Target, a winged helix-turn-helix transcriptional regulator from Campylobacterales: MSEKLIRSCCEKGSVLDEVLASLPSYEQVNELAMILQALSDPTRLKIVLALQRYEMCVGEIANMLKASPSNTSHQLKILRMAKIVTYKKEAQMYFYRLASQKVKTLISDLIRMNNGK

Starting antibody Fv: VH: QVQLVQSGAEVKKPGSSVKVSCKASGGDISDLALSWVRQAPGQGLEWMGGIDPIRGTKNYAQKFQGRVTITADESTSTAYMELSSLRSEDTAVYYCARMHLWHDDEDIITSMELSIWGQGTTVTVSS VL: QSALTQPASVSASPGQSITISCTGTSSNLGEDTDVSWYQQHPGKAPKLLIFDVNRRASGVSHRFSGSKSGNTASLTISGLQAEDEADYYCSSYTPSRGLVFGTGTKVTVL

Folding the sequences together gives this model.
């Protein structure tokens, strides 16, 4: 009597084949995961939000975070390794900005999602 | 604000060399990366190369490699561009400009913009 | 070397908006490639307008804006004014070619 109204999810030529054909490469998925890891920290996210509108030197970022310059540089290195920020050096000072338009768009989308879904 | 003041116009014969100066004021040239850009009459902008004294590096556009030499003298706060083996097609206005170099985590340059420009130096190559 | 392609000229009446395109390839104006824009009045040095695709340089009017989609960057001038009559150049950087400028666009205010 428990007639099988449930369709088998293992039928071939179905959604699974389309999913497998459309997935990003393993390498691409790992790169996305590294970006998300770098952004999951509140301190690093605060840095990225500030850099969305300004390029800032390490001293300015440290003041914003109320943290040491060395701690701030460490946070910035994590963001650099995830390719979220780039830097320039001028007169013994390091300045940072967001690395690309893709990063800027990602952060804008996160802000929109948080503010008024 | 930094200002860049260039040397005056020059008239040169084919086969000779020209050395154009770019003096920084309101700042120290040892703290500035600089580019050289030229513009032939009625033509667009062409990047020649640059110097970054902070990193101790120089970069030249492939077209000018071997003919252009870019240097800086910290004691006078002046950069120089020397172009050798001049031809008539080297007739142009030559600009220096403050260069901003953005680097990734591997110290590869990913972006460059030119913020402050000198007034330009007209170089005419004719016989 | 290989320049970024811009229209040779664009014209419009005062108060109108114009858009100047700058088109490259995936190798010199790819999805992640930064773009700058320069304004040059006759007989004058170029002036930086836009960098980092869409950021205005200090002192530049909010009438100027930049954007990029695919291999094409755009400079938009809203509320066109007589002093906007000039040549406009885009630029991009690649490690293999260095800094490359666009072919230039003459803007005429009618």
């Amino acid at each position: 009597m428990s007639e099988k109204l449930i369709r088998s999810c293992c039928e071939k030529g179905s959604v699974l084949d389309e999913v497998l054909a459309s997935l990003p490469s393993y390498e691409q998925v790992n790169e996305l995961a590294m970006i998300l890891q770098a952004l999951s920290d509140p301190t690093r996210l605060k840095i990225v939000l500030a850099l969305q509108r300004y390029e800032m030197c390490v001293g300015e970022i440290a003041n914003m975070l109320k943290a040491s310059p060395s701690n701030t540089s460490h946070q910035l290195k994590i963001l650099r390794m995830a390719k979220i920020v780039t830097y320039k050096k001028e007169a013994q000072m390091y300045f940072y900005r967001l690395a690309s338009q893709k990063v800027k768009t990602l952060i804008s989308d996160l802000i929109r999602m948080n503010n008024g879904k | 604000q930094v200002q860049l003041v260039q040397s005056g116009a020059e008239v040169k014969k084919p086969g000779s060399s020209v050395k154009v100066s770019c003096k920084a004021s309101g700042g120290d040239i040892s703290d500035l990366a600089l580019s050289w850009v030229r513009q032939a009459p009625g033509q667009g902008l062409e990047w020649m190369g640059g110097i970054d004294p902070i990193r101790g590096t120089k970069n030249y556009a492939q077209k000018f490699q071997g003919r252009v030499t870019i240097t800086a003298d910290e004691s006078t706060s002046t950069a120089y561009m020397e172009l050798s083996s001049l031809r008539s097609e080297d007739t142009a206005v030559y600009y220096c400009a403050r260069m901003h170099l953005w680097h990734d985590d591997e110290d590869i340059i990913t972006s460059m913009e030119l913020s402050i420009w000198g007034q330009g130096t007209t170089v005419t190559v004719s016989s | 070397q290989s320049a970024l392609t811009q229209p040779a000229s664009v014209s419009a009446s005062p108060g109108q908006s114009i858009t100047i395109s700058c088109t490259g390839t995936s190798s010199n104006l790819g999805e992640d490639t930064d773009v700058s824009w320069y304004q040059q009045h006759p007989g004058k040095a170029p002036k930086l307008l836009i960098f980092d695709v869409n950021r205005r340089a200090s002192g530049v009017s909010h009438r100027f804006s930049g954007s990029k989609s695919g291999n094409t960057a755009s400079l938009t001038i809203s509320g066109l004014q007589a002093e906007d009559e000039a040549d406009y150049y885009c630029s991009s950087y690649t490690p293999s070619r260095g800094l490359v400028f666009g072919t230039g666009t003459k803007v005429t205010v009618l």

Binder residues are marked HC (heavy chain) or LC (light chain), and unmarked residues belong to the target. Numbering is sequential along each chain. All structures and binding outcomes here were predicted by computation, and none was measured.

The site combined the strand segments T86 to E90 and F95 to R97 with nearby loops and helices rich in lysine and arginine. In the starting design, HC W102 of CDR-H3 lay across the strands, while HC H103 formed a backbone-to-backbone hydrogen bond with Y87. Acidic LC residues met R97, K102 and K104.

## Mutant 1: HC 98

HC R98->M was computed to be neutral against the starting design, which remained the running best. The CDR-H3 arginine had formed a salt bridge with E90, whereas the uncharged methionine only grazed that residue. This ion pair apparently contributed little, as can happen when the cost of shedding water offsets the attraction between charges.

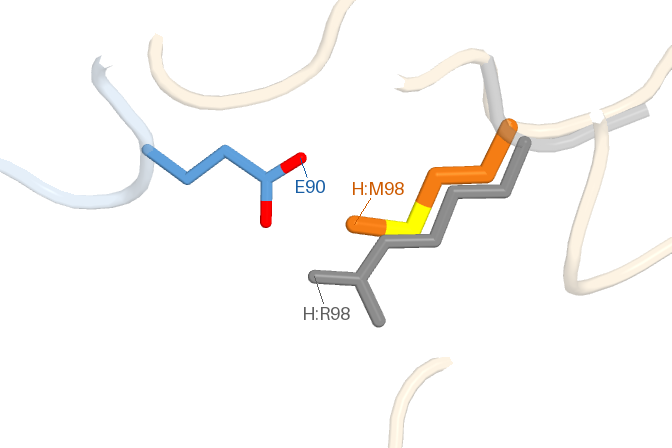
HC R98->M is shown beside E90, with the old side chain gray, the new one orange and the target blue. These views use one predicted model apiece and draw its polar contacts as dashes; the text goes by what most predictions agree on, which may be fewer bonds.

## Mutant 2: HC 54, 103, 105 and 107

Together, HC I54->W, H103->S, D105->F and D107->W were computed to be unfavorable and were dropped. In CDR-H2, HC W54 lay against Y87, K88 and K89, where isoleucine had touched K89 and E90. In CDR-H3, HC S103 kept the backbone bond to Y87, and HC W107 still hydrogen-bonded to that tyrosine. HC F105 stayed against R80 and M81 but lost the aspartate's salt bridge to K83. The missing charge may have mattered, though the four changes could not be separated.

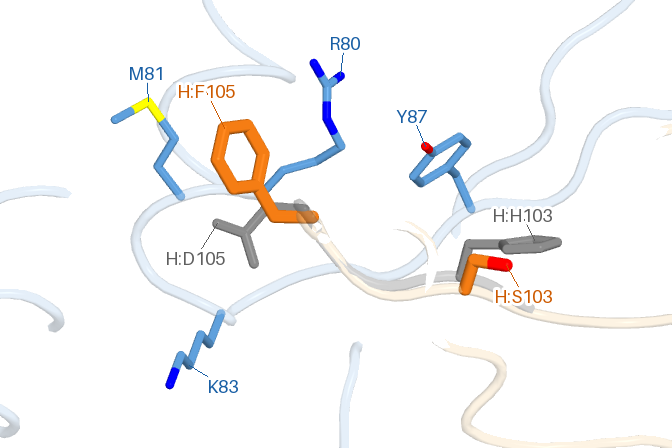
HC D105->F and HC H103->S are shown with R80, M81, K83 and Y87.

## Mutant 3: HC 54 and 108

The pair HC I54->P and HC I108->N was computed to be favorable and became the running best. Proline gave up isoleucine's contact with E90 but stayed against K89, to which its backbone now hydrogen-bonded. HC D31 in CDR-H1 also gained a backbone-to-backbone bond with A91. Proline restricts backbone motion and may have helped seat these loops. HC 108, in CDR-H3, had no lasting target contact before or after, but an indirect contribution remained possible.

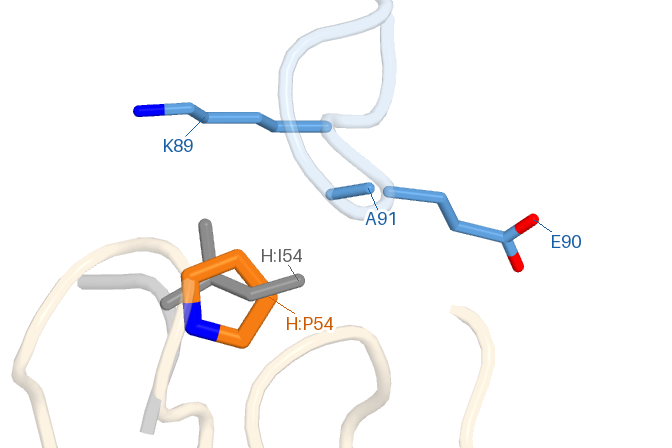
HC I54->P is shown with K89, E90 and A91.

## Mutant 4: HC 107

HC D107->G was computed to be favorable and was carried forward. The aspartate's hydrogen bond to Y87 disappeared, leaving glycine scarcely in contact. Nearby, HC D105 exchanged its salt bridge with K83 for bridges with K77 and R80. Glycine's flexibility, or the removal of a neighboring negative charge, may have let HC D105 settle against this basic helix.

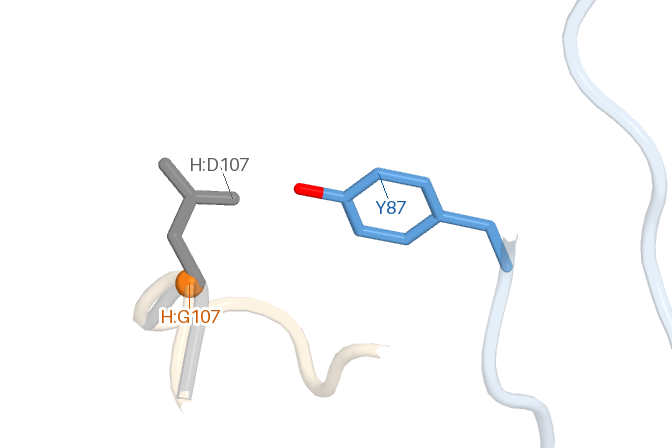
HC D107->G is shown beside Y87.

## Mutant 5: LC 34

The computed effect of LC D34->I was neutral, so mutant 4 remained the running best. This CDR-L1 position traded a salt bridge with R97 for glancing contact with R97, A99 and S100. The bridge was perhaps dispensable because R97 had other polar partners, including HC S111 and HC E113.

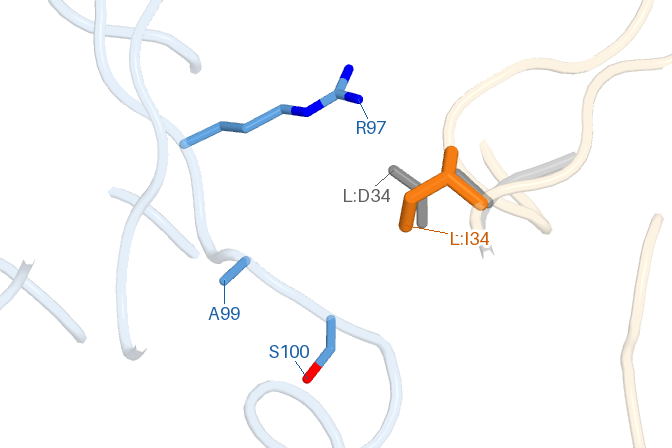
LC D34->I is shown with R97, A99 and S100.

## Mutant 6: HC 105 and LC 55

Combining HC D105->W with LC R55->S was computed to be unfavorable, and neither was kept. Tryptophan rested on R80 and M81 but could not replace the salt bridges to K77 and R80. Elsewhere, HC R55 lost its hydrogen bond to Y87. LC 55, in CDR-L2, only skimmed the target as either residue, which made the lost acid the likelier cause.

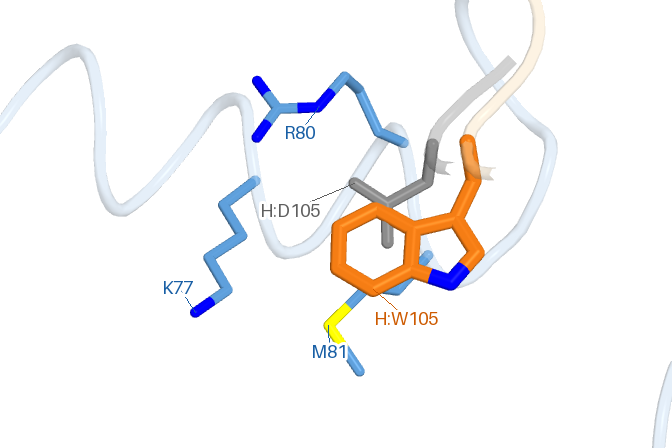
HC D105->W is shown with K77, R80 and M81.

## Mutant 7: HC 101

HC L101->V was computed to make little difference and was not adopted. Both leucine and valine merely brushed Y87 and K88, so shortening this CDR-H3 side chain probably sacrificed little. LC D52 regained a salt bridge with R97, without evident benefit.

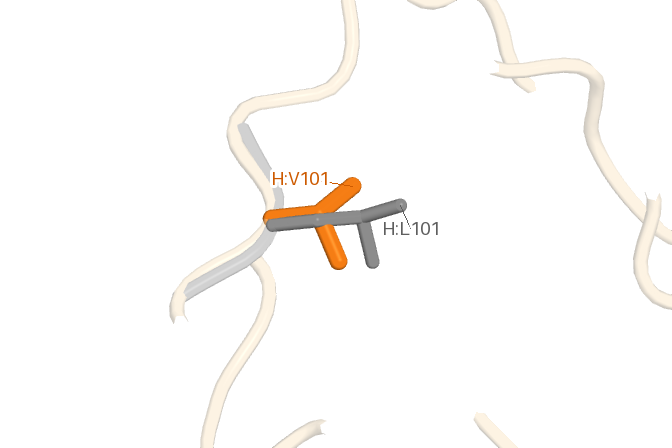
HC L101->V is shown with no target residue near enough to be drawn.

## Mutant 8: HC 105

On its own, HC D105->S was computed to be unfavorable, leaving mutant 4 as the running best. Serine preserved the packing against R80 and M81, but the salt bridges to K77 and R80 were gone. This single change clarified the earlier aromatic replacements. Small polar and large hydrophobic side chains alike kept the packing, so negative charge appeared to be what they lacked.

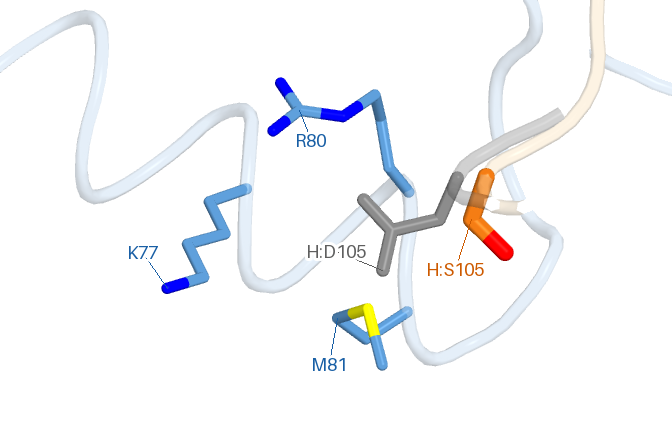
HC D105->S is shown with K77, R80 and M81.

## Mutant 9: HC 55 and 101, LC 34 and 57

HC R55->M, HC L101->S, LC D34->I and LC A57->P were jointly computed to be favorable, and all four entered the running best. Methionine replaced arginine's hydrogen bond to Y87 with packing and stayed against K89. A flexible, neutral side chain plausibly suited an aromatic ring and a lysine better than another positive charge did. HC H103 also gained a further hydrogen bond to the Y87 backbone.

HC S101 remained at the fringe of Y87 and K88, LC I34 again gave up the R97 bridge, and LC 57 in CDR-L2 had no consistent contact as either residue. No single change could be credited.

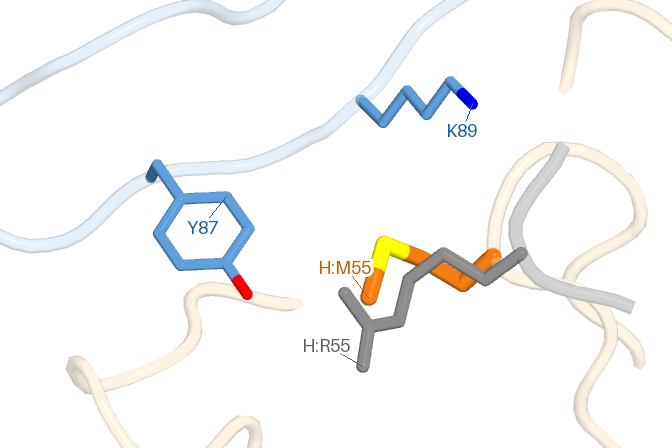
HC R55->M is shown with Y87 and K89.

## Mutant 10: HC 55, LC 51, 54 and 55

The set HC M55->L, LC F51->Y, LC N54->M and LC R55->N was computed to be neutral against mutant 9 and was set aside. Leucine retained the packing on K89 but not on Y87. The LC residues, at framework position 51 and in CDR-L2, had only faint contacts before and after, which may explain the tolerance.

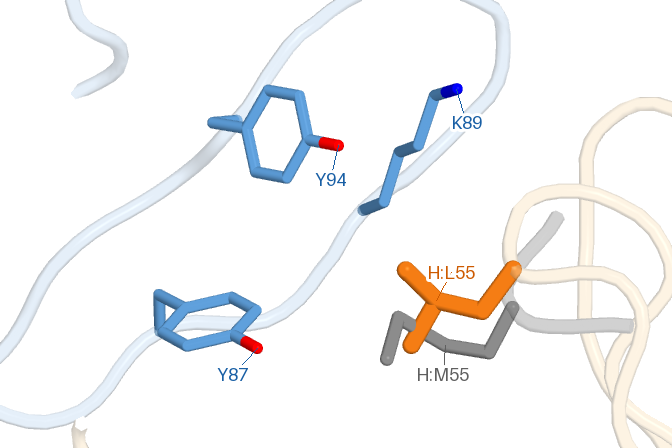
HC M55->L is shown with Y87, K89 and Y94.

## Mutant 11: LC 52

LC D52->Q was computed to be strongly unfavorable and was discarded. The CDR-L2 aspartate had lain against R97 and held K104 through a salt bridge and a backbone hydrogen bond. Glutamine, longer and uncharged, lost these contacts and touched M93 instead, while HC H103 lost its added bond to Y87. Such a different partner suggested that the binder had shifted and that the aspartate had helped fix its orientation.

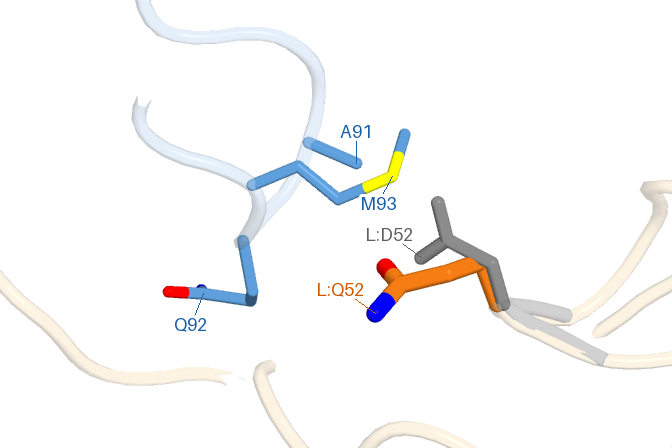
LC D52->Q is shown with A91, Q92 and M93, with the old binder overlaid on the new pose.

## Mutant 12: HC 105 and 110, LC 34 and 55

With HC D105->V, HC T110->L, LC I34->D and LC R55->K, the computed outcome was unfavorable, and the running best stood. Valine kept the packing on R80 and M81 but lost the bridges to K77 and R80, while LC K55 put a positive charge near K104. HC L110 in CDR-H3 remained peripheral, grazing A99 as well as T86. LC D34 and LC D52 both recovered bridges to R97, which apparently did not offset the losses.

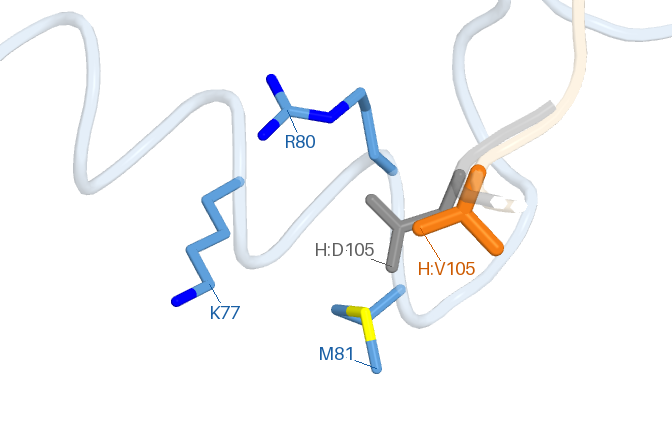
HC D105->V is shown with K77, R80 and M81.

## Mutant 13: HC 54 and 111

HC P54->E with HC S111->W was computed to be strongly unfavorable and was not kept. Glutamate extended the contact from K89 to E90, A91 and Q92, hydrogen-bonding to the Q92 backbone. In CDR-H3, tryptophan replaced serine's hydrogen bond to R97 with packing on T86 and R97. Meanwhile, HC D31 lost its backbone bond with A91, and HC D105 lost its bridge to K77. The larger side chains may have gained local contact by displacing more useful interactions.

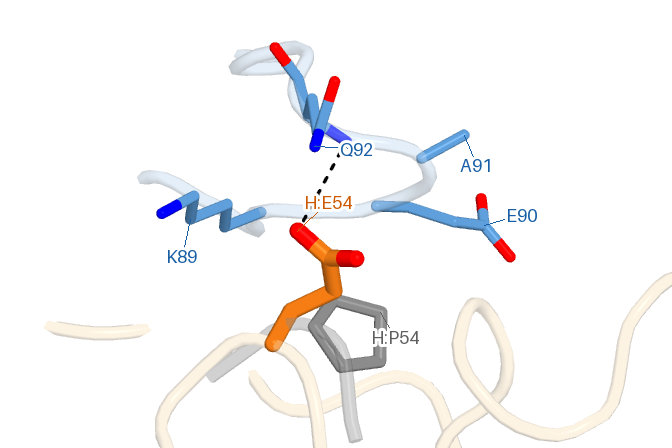
HC P54->E is shown with K89, E90, A91 and Q92.

## Mutant 14: HC 54, 101 and 113, LC 55

HC P54->E, HC S101->W, HC E113->Y and LC R55->K were together computed to be strongly unfavorable and were rejected. Beforehand, HC P54 had rested on K89, HC E113 in CDR-H3 had bridged to R97 despite lying near E55, and the other two residues had been peripheral. The mutant could not be placed reliably on the target, so no new contacts could explain the result.

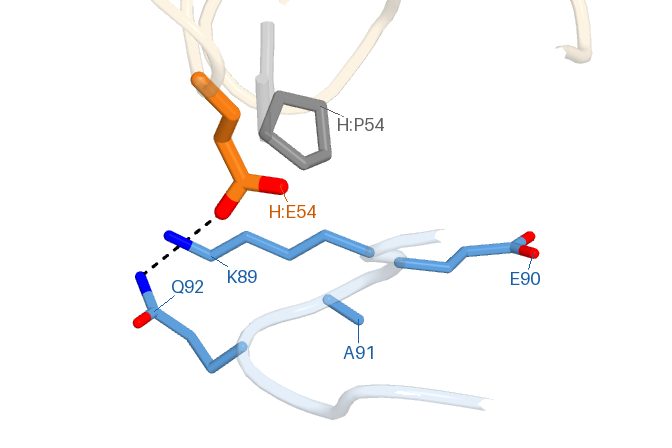
HC P54->E is drawn alongside K89, E90, A91 and Q92.

## The overall best design

Mutant 9 was the overall best: VH: QVQLVQSGAEVKKPGSSVKVSCKASGGDISDLALSWVRQAPGQGLEWMGGIDPPMGTKNYAQKFQGRVTITADESTSTAYMELSSLRSEDTAVYYCARMHSWHDDEGNITSMELSIWGQGTTVTVSS VL: QSALTQPASVSASPGQSITISCTGTSSNLGEDTIVSWYQQHPGKAPKLLIFDVNRRPSGVSHRFSGSKSGNTASLTISGLQAEDEADYYCSSYTPSRGLVFGTGTKVTVL

It carried HC I54->P, R55->M, L101->S, D107->G and I108->N, along with LC D34->I and A57->P. It was computed to be far more favorable than the start, and its interface was predicted with confidence.

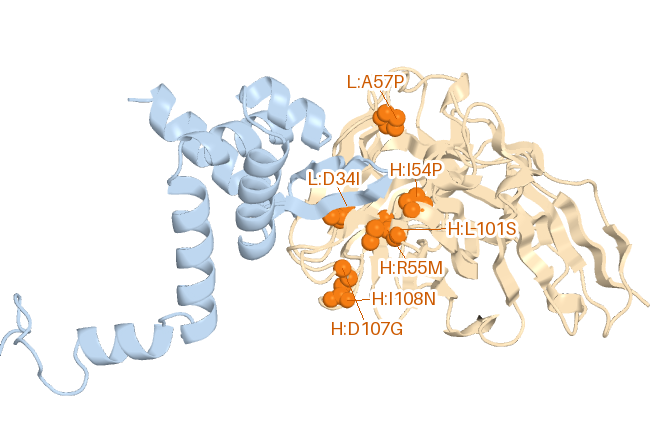
The final complex is shown with the target pale blue, the binder pale orange and the side chains that differ from the start as orange spheres.

## What this target wants

The predictions favored a binder that gripped the strands and offered short acidic side chains to the basic helices. The clearest evidence was for HC D105, facing K77 and R80, and LC D52, facing K104. The modelled core comprised aromatic HC W102 and the backbone pairing of HC H103 with Y87, although the tryptophan was never varied. Small, polar HC S111 and acidic HC E113 engaged R97.

The predictions also favored glycine at HC 107 and, within combined changes, proline at HC 54 and a neutral, hydrophobic residue at HC 55. The salt bridges from HC R98 and LC D34 appeared expendable. The changes to avoid, by these predictions, were removing the charge at HC 105 or LC 52 and, less certainly because neither was tried alone, placing glutamate at HC 54 or a bulky residue at HC 111.